Reading a nanobody interface on an ANTAR domain-containing protein

The surface this nanobody covers is mostly helical, with nonpolar side chains lying among acidic, basic and neutral polar ones. It belongs to an ANTAR domain-containing protein from Methanothrix, and the sequence shown may be a single domain. All structures and binding outcomes here are computed, not measured.

Target sequence: MLSSKELEDMGKAIEEIGAAKSCITGDVLKEAKRVVLEKSLDAAEIYAAQLTGTDQNTELMRVLKISRKNNLSPEAVAQLLDKLNVIETGRW

Starting nanobody: EVQLVESGGGVVQPGGSLRLSCAASGFTVSDAPMYWYRQAAGIERELIASISDDGRIYYVDSVKGRFTISRDNSENTMYLQMNSLRAEDTGLYYCAAFASPSGPNSRDYNRYWGQGTLVTVSS

Computed backbone of the complex, before any changes:
Amino acid sequence: MLSSKELEDMGKAIEEIGAAKSCITGDVLKEAKRVVLEKSLDAAEIYAAQLTGTDQNTELMRVLKISRKNNLSPEAVAQLLDKLNVIETGRW
Amino acid sequence: EVQLVESGGGVVQPGGSLRLSCAASGFTVSDAPMYWYRQAAGIERELIASISDDGRIYYVDSVKGRFTISRDNSENTMYLQMNSLRAEDTGLYYCAAFASPSGPNSRDYNRYWGQGTLVTVSS
Repeated sequence: MLSSKELEDMGKAIEEIGAAKSCITGDVLKEAKRVVLEKSLDAAEIYAAQLTGTDQNTELMRVLKISRKNNLSPEAVAQLLDKLNVIETGRW
Repeated sequence: EVQLVESGGGVVQPGGSLRLSCAASGFTVSDAPMYWYRQAAGIERELIASISDDGRIYYVDSVKGRFTISRDNSENTMYLQMNSLRAEDTGLYYCAAFASPSGPNSRDYNRYWGQGTLVTVSS
């Protein structure tokens, strides 16, 4: 459940992420969401670093860095990742 | 232009020590998360250690207690001190950075790789 402030901070994070070309697959976004909720944002950053073979680790790392910069809660990051899954990947 | 240059690899006996260096240019090492990866024959490159821009450190279980990541801002260099080396540590070691040549927190972050330095642990 997100407060009004959390929704506002998530909106700022989305603007900062921008209309970057998405190369993050839905499976990676779902796993990143699971890691954030079950463990932490720090653990999700490690998960992103482990994705060595594609451009999606660069984009996922940028999303997570912007989320941390905007002080998003794990729940807010999870909803942001859901929005990216709907909007940004060529699979949507 | 961002560049990363590893050095310090070599041949060492089991139980020995090596210190790897990753000299950075084009960004300040304290402004970017930095990483060590290794790649053994027949295996995909694996993350083994990282240090975030705010100093948070991560190690995979197989190197905890034996390896130490650090950086020296005056030399703009990251290090990996490897102690109690084992045959399974043999491989090509890469440093990497998630850095922005335009400065911290800009949108032009990219992942940059060094060329790697070879570590061989054999008796």

Numbering is sequential along each chain, not by an antibody scheme. Residues are the binder's unless marked as the target's. Each round alters the current lead, the best design so far, and is compared with it.

Round 1. What does Ser50→Glu + Arg111→Lys do in CDR2 and CDR3?

Result: Predicted binding is greatly reduced. Ser50 only grazes target Ile46, whereas Arg111 hydrogen-bonds to target Asn57 and the backbone of target Leu51 and Thr52. The variant cannot be placed reliably. Lysine may not reproduce that network, or glutamate may sit poorly beside isoleucine.

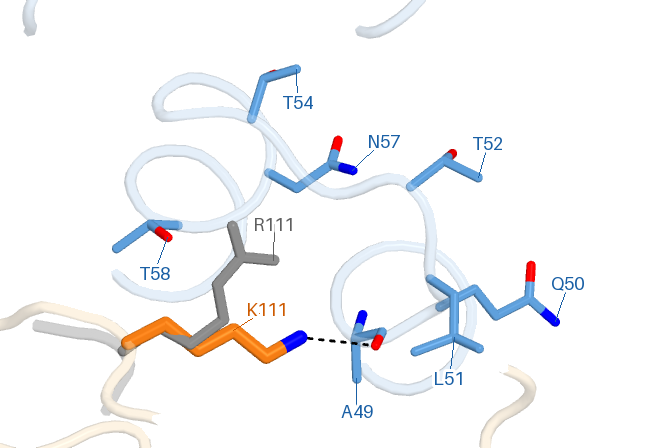
Arg111→Lys near target Leu51, Thr52 and Asn57, with the old side chain gray, the new one orange and target residues blue. Throughout, dashed lines are the polar contacts of just the one model drawn; the text follows the consensus of the predictions, so the two can differ.

Round 2. How does Arg56→Glu + Tyr58→Glu fare in CDR2?

Result: It ranks far worse. In the current lead, Arg56 forms a salt bridge with target Asp42, and Tyr58 rests against target Ile46. No dependable complex emerges, plausibly because one new carboxylate faces an acid and the other a hydrocarbon.

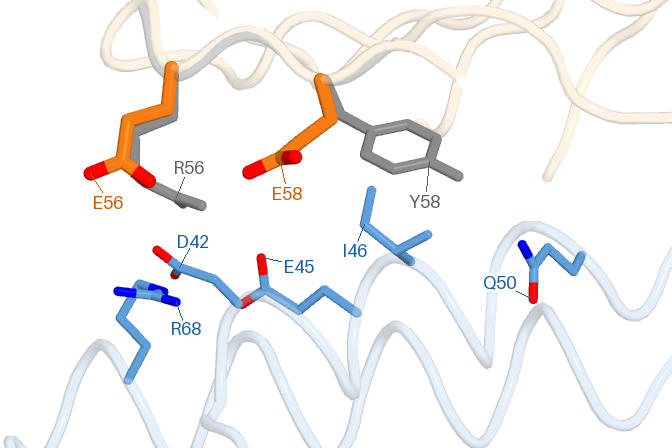
Arg56→Glu + Tyr58→Glu overlaid on the earlier pose, near target Asp42 and Ile46.

Round 3. What follows from Tyr35→Ser + Phe98→Thr, in CDR1 and CDR3?

Result: The pair is computed to be strongly unfavorable. Tyr35 covers target Ala49, and Phe98 lies against target Thr58 and Met61. Small polar replacements probably give up this packing, though their placement is uncertain.

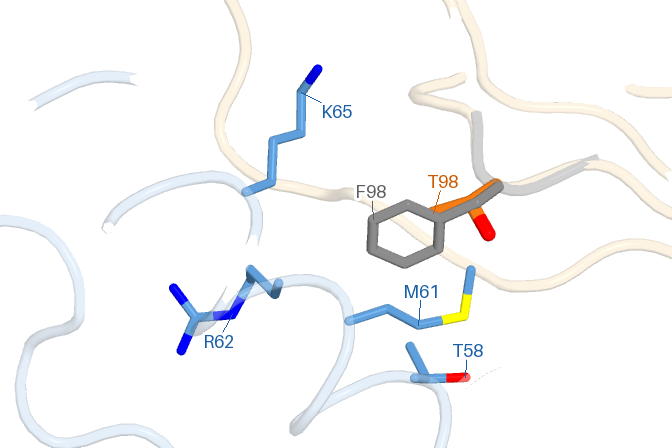
Phe98→Thr overlaid on the earlier pose, near target Thr58 and Met61.

Round 4. What about Tyr58→Glu + Arg107→Ser?

Result: It ranks worse. Arg107, in CDR3, only brushes the target around Glu16 and Arg62. With no reliable model of the variant, the suspected cause is the charge replacing Tyr58 beside target Ile46.

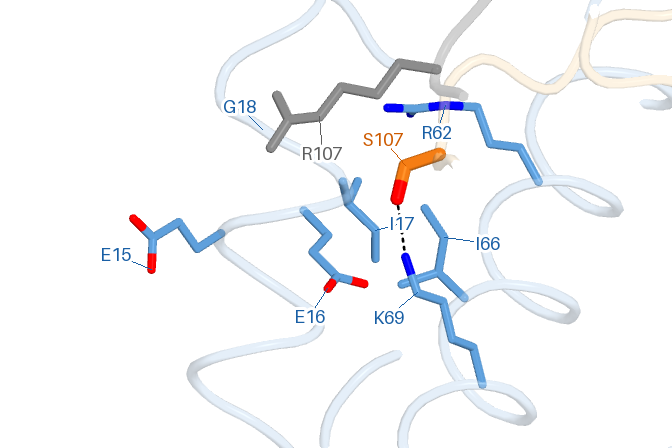
Arg107→Ser near target Glu16 and Arg62.

Round 5. How does Tyr58→Glu + Arg107→Gly compare with the current lead?

Result: It is predicted to bind far worse. The binding geometry is again unresolved. The shared glutamate may disturb packing with target Ile46, and glycine may add a penalty by loosening CDR3.

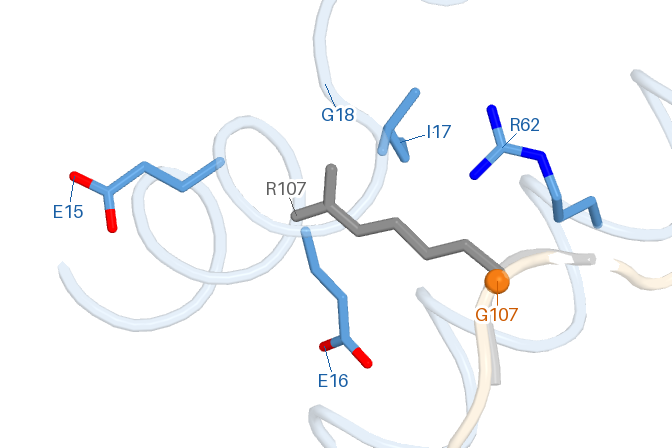
Arg107→Gly overlaid on the earlier pose, near target Glu16 and Arg62.

Round 6. What does Arg56→Gln do alone?

Result: Predicted binding is essentially unchanged, and the start remains the current lead. Glutamine gives up the salt bridge to target Asp42, while Tyr58 gains a hydrogen bond to target Gln50. The bridge seems dispensable, or else shifts elsewhere compensate.

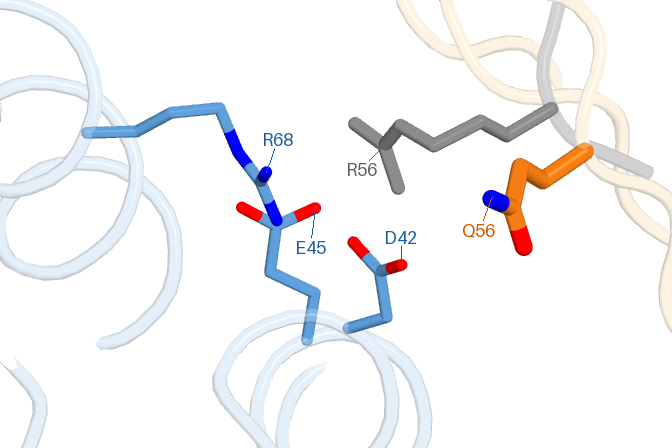
Arg56→Gln near target Asp42, Glu45 and Arg68.

Round 7. What comes of Ser106→Tyr + Arg107→Ser in CDR3?

Result: Predicted binding is improved, and both changes enter the current lead. Ser106 has no lasting contact, but tyrosine lies against target Arg62, Lys65 and Ile66. Position 107 loses its faint contacts, and Tyr109 leaves target Lys65. A ring suits isoleucine and the hydrocarbon stems of basic residues, although the two changes are not separated here.

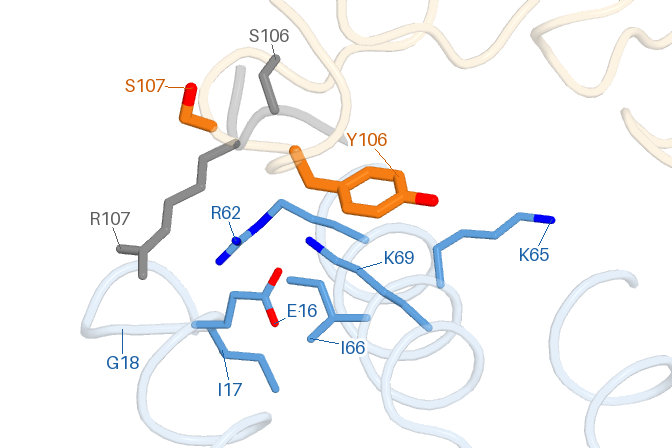
Ser106→Tyr + Arg107→Ser near target Arg62, Lys65 and Ile66.

Round 8. How does Tyr35→Leu + Tyr58→Ile rank?

Result: It ranks worse. Leu35 scarcely reaches target Ala49, and Ile58 still meets target Ile46 but lacks tyrosine's hydrogen bond to target Gln50. Either loss could contribute.

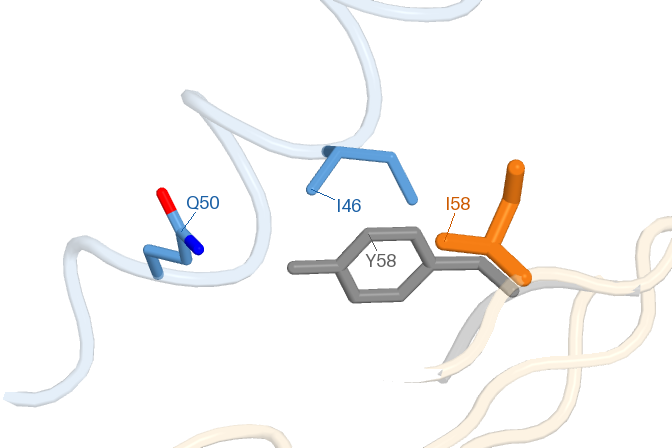
Tyr58→Ile near target Ile46 and Gln50.

Round 9. What happens with Tyr106→Lys + Tyr109→Leu in CDR3?

Result: Predicted binding is reduced. Lys106 lets go of target Arg62, Lys65 and Ile66, perhaps repelled by the positive charges. Leu109 keeps contact with target Arg62 but loses target Met61.

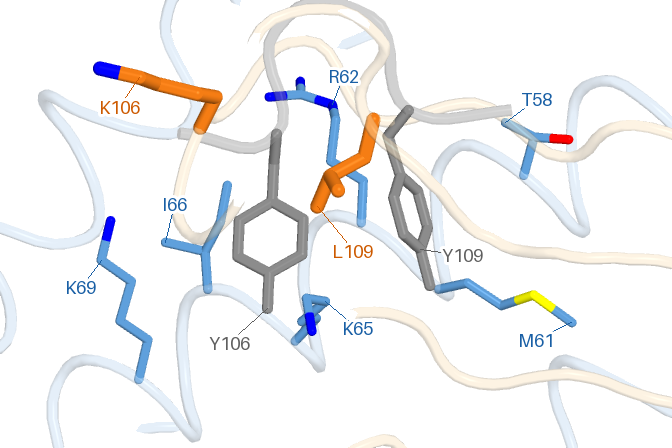
Tyr106→Lys + Tyr109→Leu near target Met61, Arg62, Lys65 and Ile66.

Round 10. What about Tyr106→Phe + Asn110→Tyr in the same loop?

Result: The pair is computed to be unfavorable. Phe106 covers the same target residues as tyrosine, and position 110 only skims target Thr58 before and after. These contacts do not explain the decline.

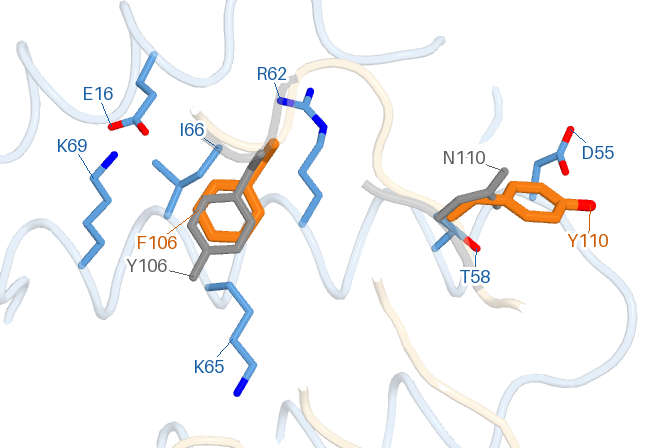
Tyr106→Phe + Asn110→Tyr near target Thr58, Arg62, Lys65 and Ile66.

Round 11. How does Tyr35→Asp + Arg56→Ile fare?

Result: It is predicted to bind much worse. No trustworthy arrangement replaces the contacts with target Ala49 and Asp42. Since round 6 tolerates losing the salt bridge, a charge beside nonpolar target Ala49 is a plausible cause, though isoleucine may also matter.

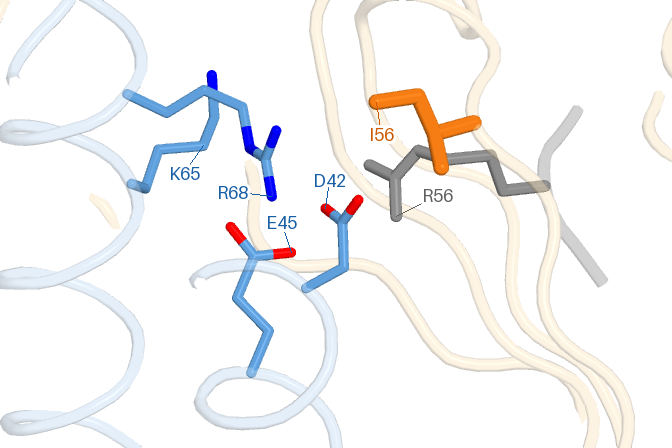
Arg56→Ile near target Asp42, Glu45 and Arg68.

Round 12. What does Pro33→Asp do in CDR1?

Result: It ranks far better and becomes the current lead. Proline hardly reaches target Lys65, whereas aspartate forms a salt bridge with it, apparently outweighing repulsion from nearby target Glu45. Phe98 also gains contact with target Asn57, and Tyr106 with target Lys69.

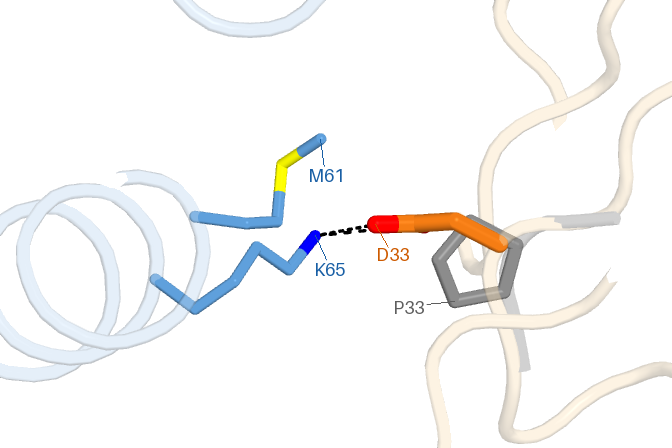
Pro33→Asp near target Met61 and Lys65.

Round 13. What is the effect of Ser50→Leu?

Result: Predicted binding is about the same, and the change is not kept. Serine grazes target Ile46, and leucine adds only a light touch on target Ala49. CDR3 gains some contacts and loses others, with no evident net benefit.

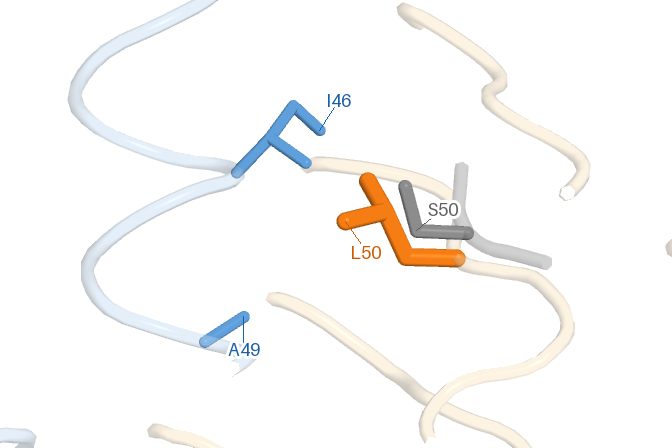
Ser50→Leu near target Ile46 and Ala49.

Round 14. What follows from Asp33→Tyr + Pro104→Glu?

Result: Predicted binding is reduced. Tyr33 hydrogen-bonds to target Glu45 and leans on target Met61, but the salt bridge to target Lys65 disappears. In CDR3, position 104 loses its backbone hydrogen bond to target Lys69. The new contacts apparently do not repay these losses.

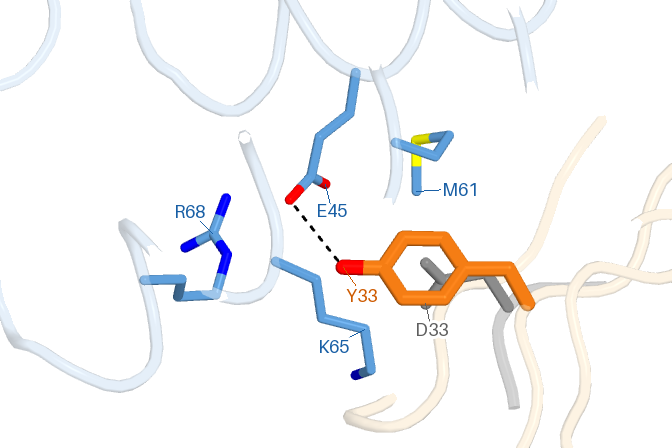
Asp33→Tyr near target Glu45, Met61 and Lys65.

Round 15. How does Tyr35→Met + Arg111→Phe fare?

Result: The pair is computed to be favorable and joins the current lead. Position 111 trades a hydrogen bond to target Asn57 for packing across target Asn57, Thr58 and Met61. Met35 has less contact with target Ala49 than tyrosine does, so the new ring is the likelier contributor, though neither change is tested alone.

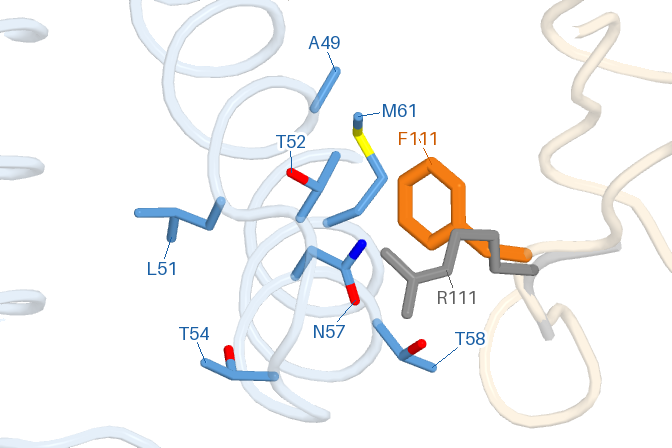
Arg111→Phe near target Asn57, Thr58 and Met61.

Round 16. What does Tyr106→Arg do alone?

Result: It is predicted to bind worse. Tyrosine lies against target Lys65, Ile66 and Lys69, while arginine holds no stable contact, and neighboring CDR3 residues lose hydrogen bonds to target Glu16 and Arg62. As with lysine, charge repulsion is a reasonable inference.

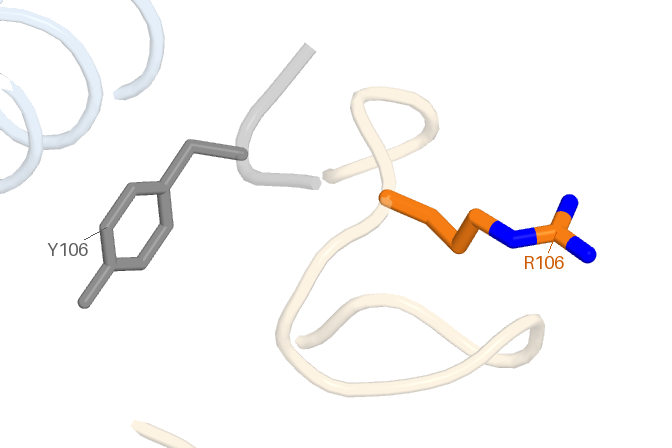
Tyr106→Arg with the old binder overlaid on the new pose and no target residue close enough to draw.

Round 17. What comes of Tyr58→Leu + Phe111→His?

Result: It ranks worse. Leu58 still meets target Ile46, while His111 exchanges phenylalanine's broad packing for a hydrogen bond to target Asn57. This fits a preference for nonpolar coverage at 111, although leucine may share the cost.

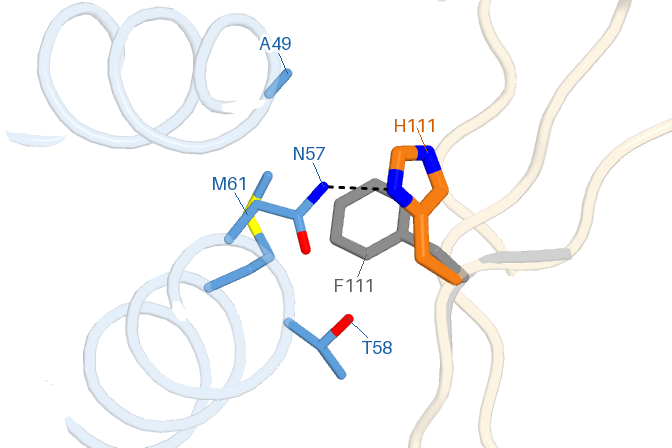
Phe111→His near target Asn57, Thr58 and Met61.

Round 18. What happens with Asp33→Pro + Asn110→Asp?

Result: Predicted binding is greatly reduced. Pro33 touches target Lys65 but cannot pair with its charge, and Asp110 loses asparagine's hydrogen bond to target Arg62. Round 12 suggests that the missing salt bridge explains much of the drop.

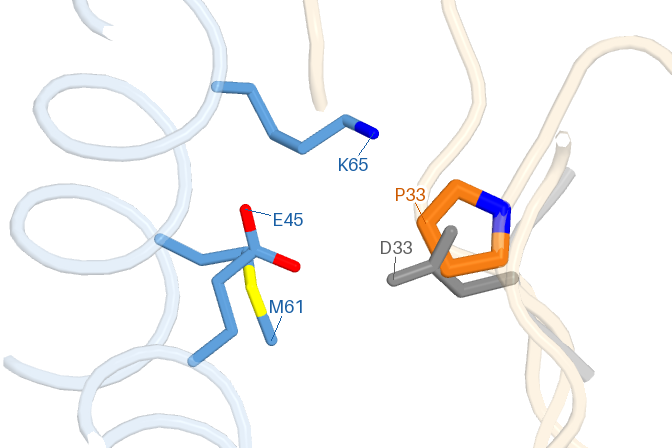
Asp33→Pro near target Glu45, Met61 and Lys65.

The best design overall comes from round 15 and carries Pro33→Asp + Tyr35→Met + Ser106→Tyr + Arg107→Ser + Arg111→Phe. It ranks far better than the start, and its interface is modelled with confidence.

Final nanobody: EVQLVESGGGVVQPGGSLRLSCAASGFTVSDADMMWYRQAAGIERELIASISDDGRIYYVDSVKGRFTISRDNSENTMYLQMNSLRAEDTGLYYCAAFASPSGPNYSDYNFYWGQGTLVTVSS

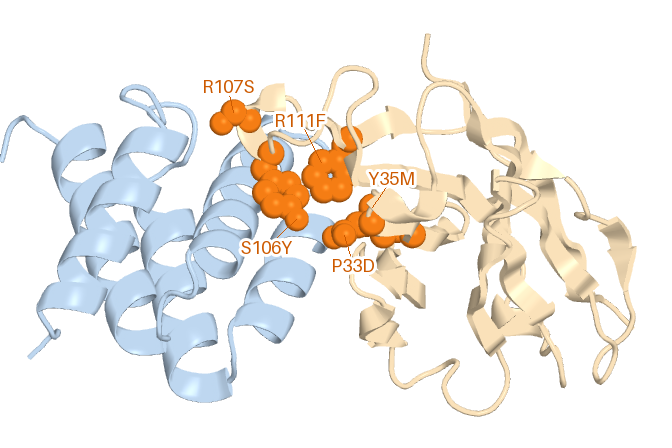
The whole final complex, with the target pale blue, the binder pale orange and side chains that differ from the start as orange spheres.

The predictions favor a binder that offers negative charge to target Lys65 and aromatic rings to the surrounding helical surface. Asp33 has the clearest support and shares that lysine with Asp53. Tyr106 covers target Ile66 and nearby lysines, while Phe98 and Phe111 cover target Thr58 and Met61. Tyr58 rests on target Ile46, and Ser107, Asn110 and the backbone of Tyr109 add hydrogen bonds around target Arg62. Framework Tyr37, Leu47 and Trp113 also make contact but are never varied.

The predictions tolerate glutamine at 56, leucine at 50 and, alongside Phe111, methionine at 35. They disfavor positive charge at 106 and the loss of Asp33. On evidence from paired changes only, they also argue against acids at 35, 50, 56 or 58 and small polar side chains at 35 and 98.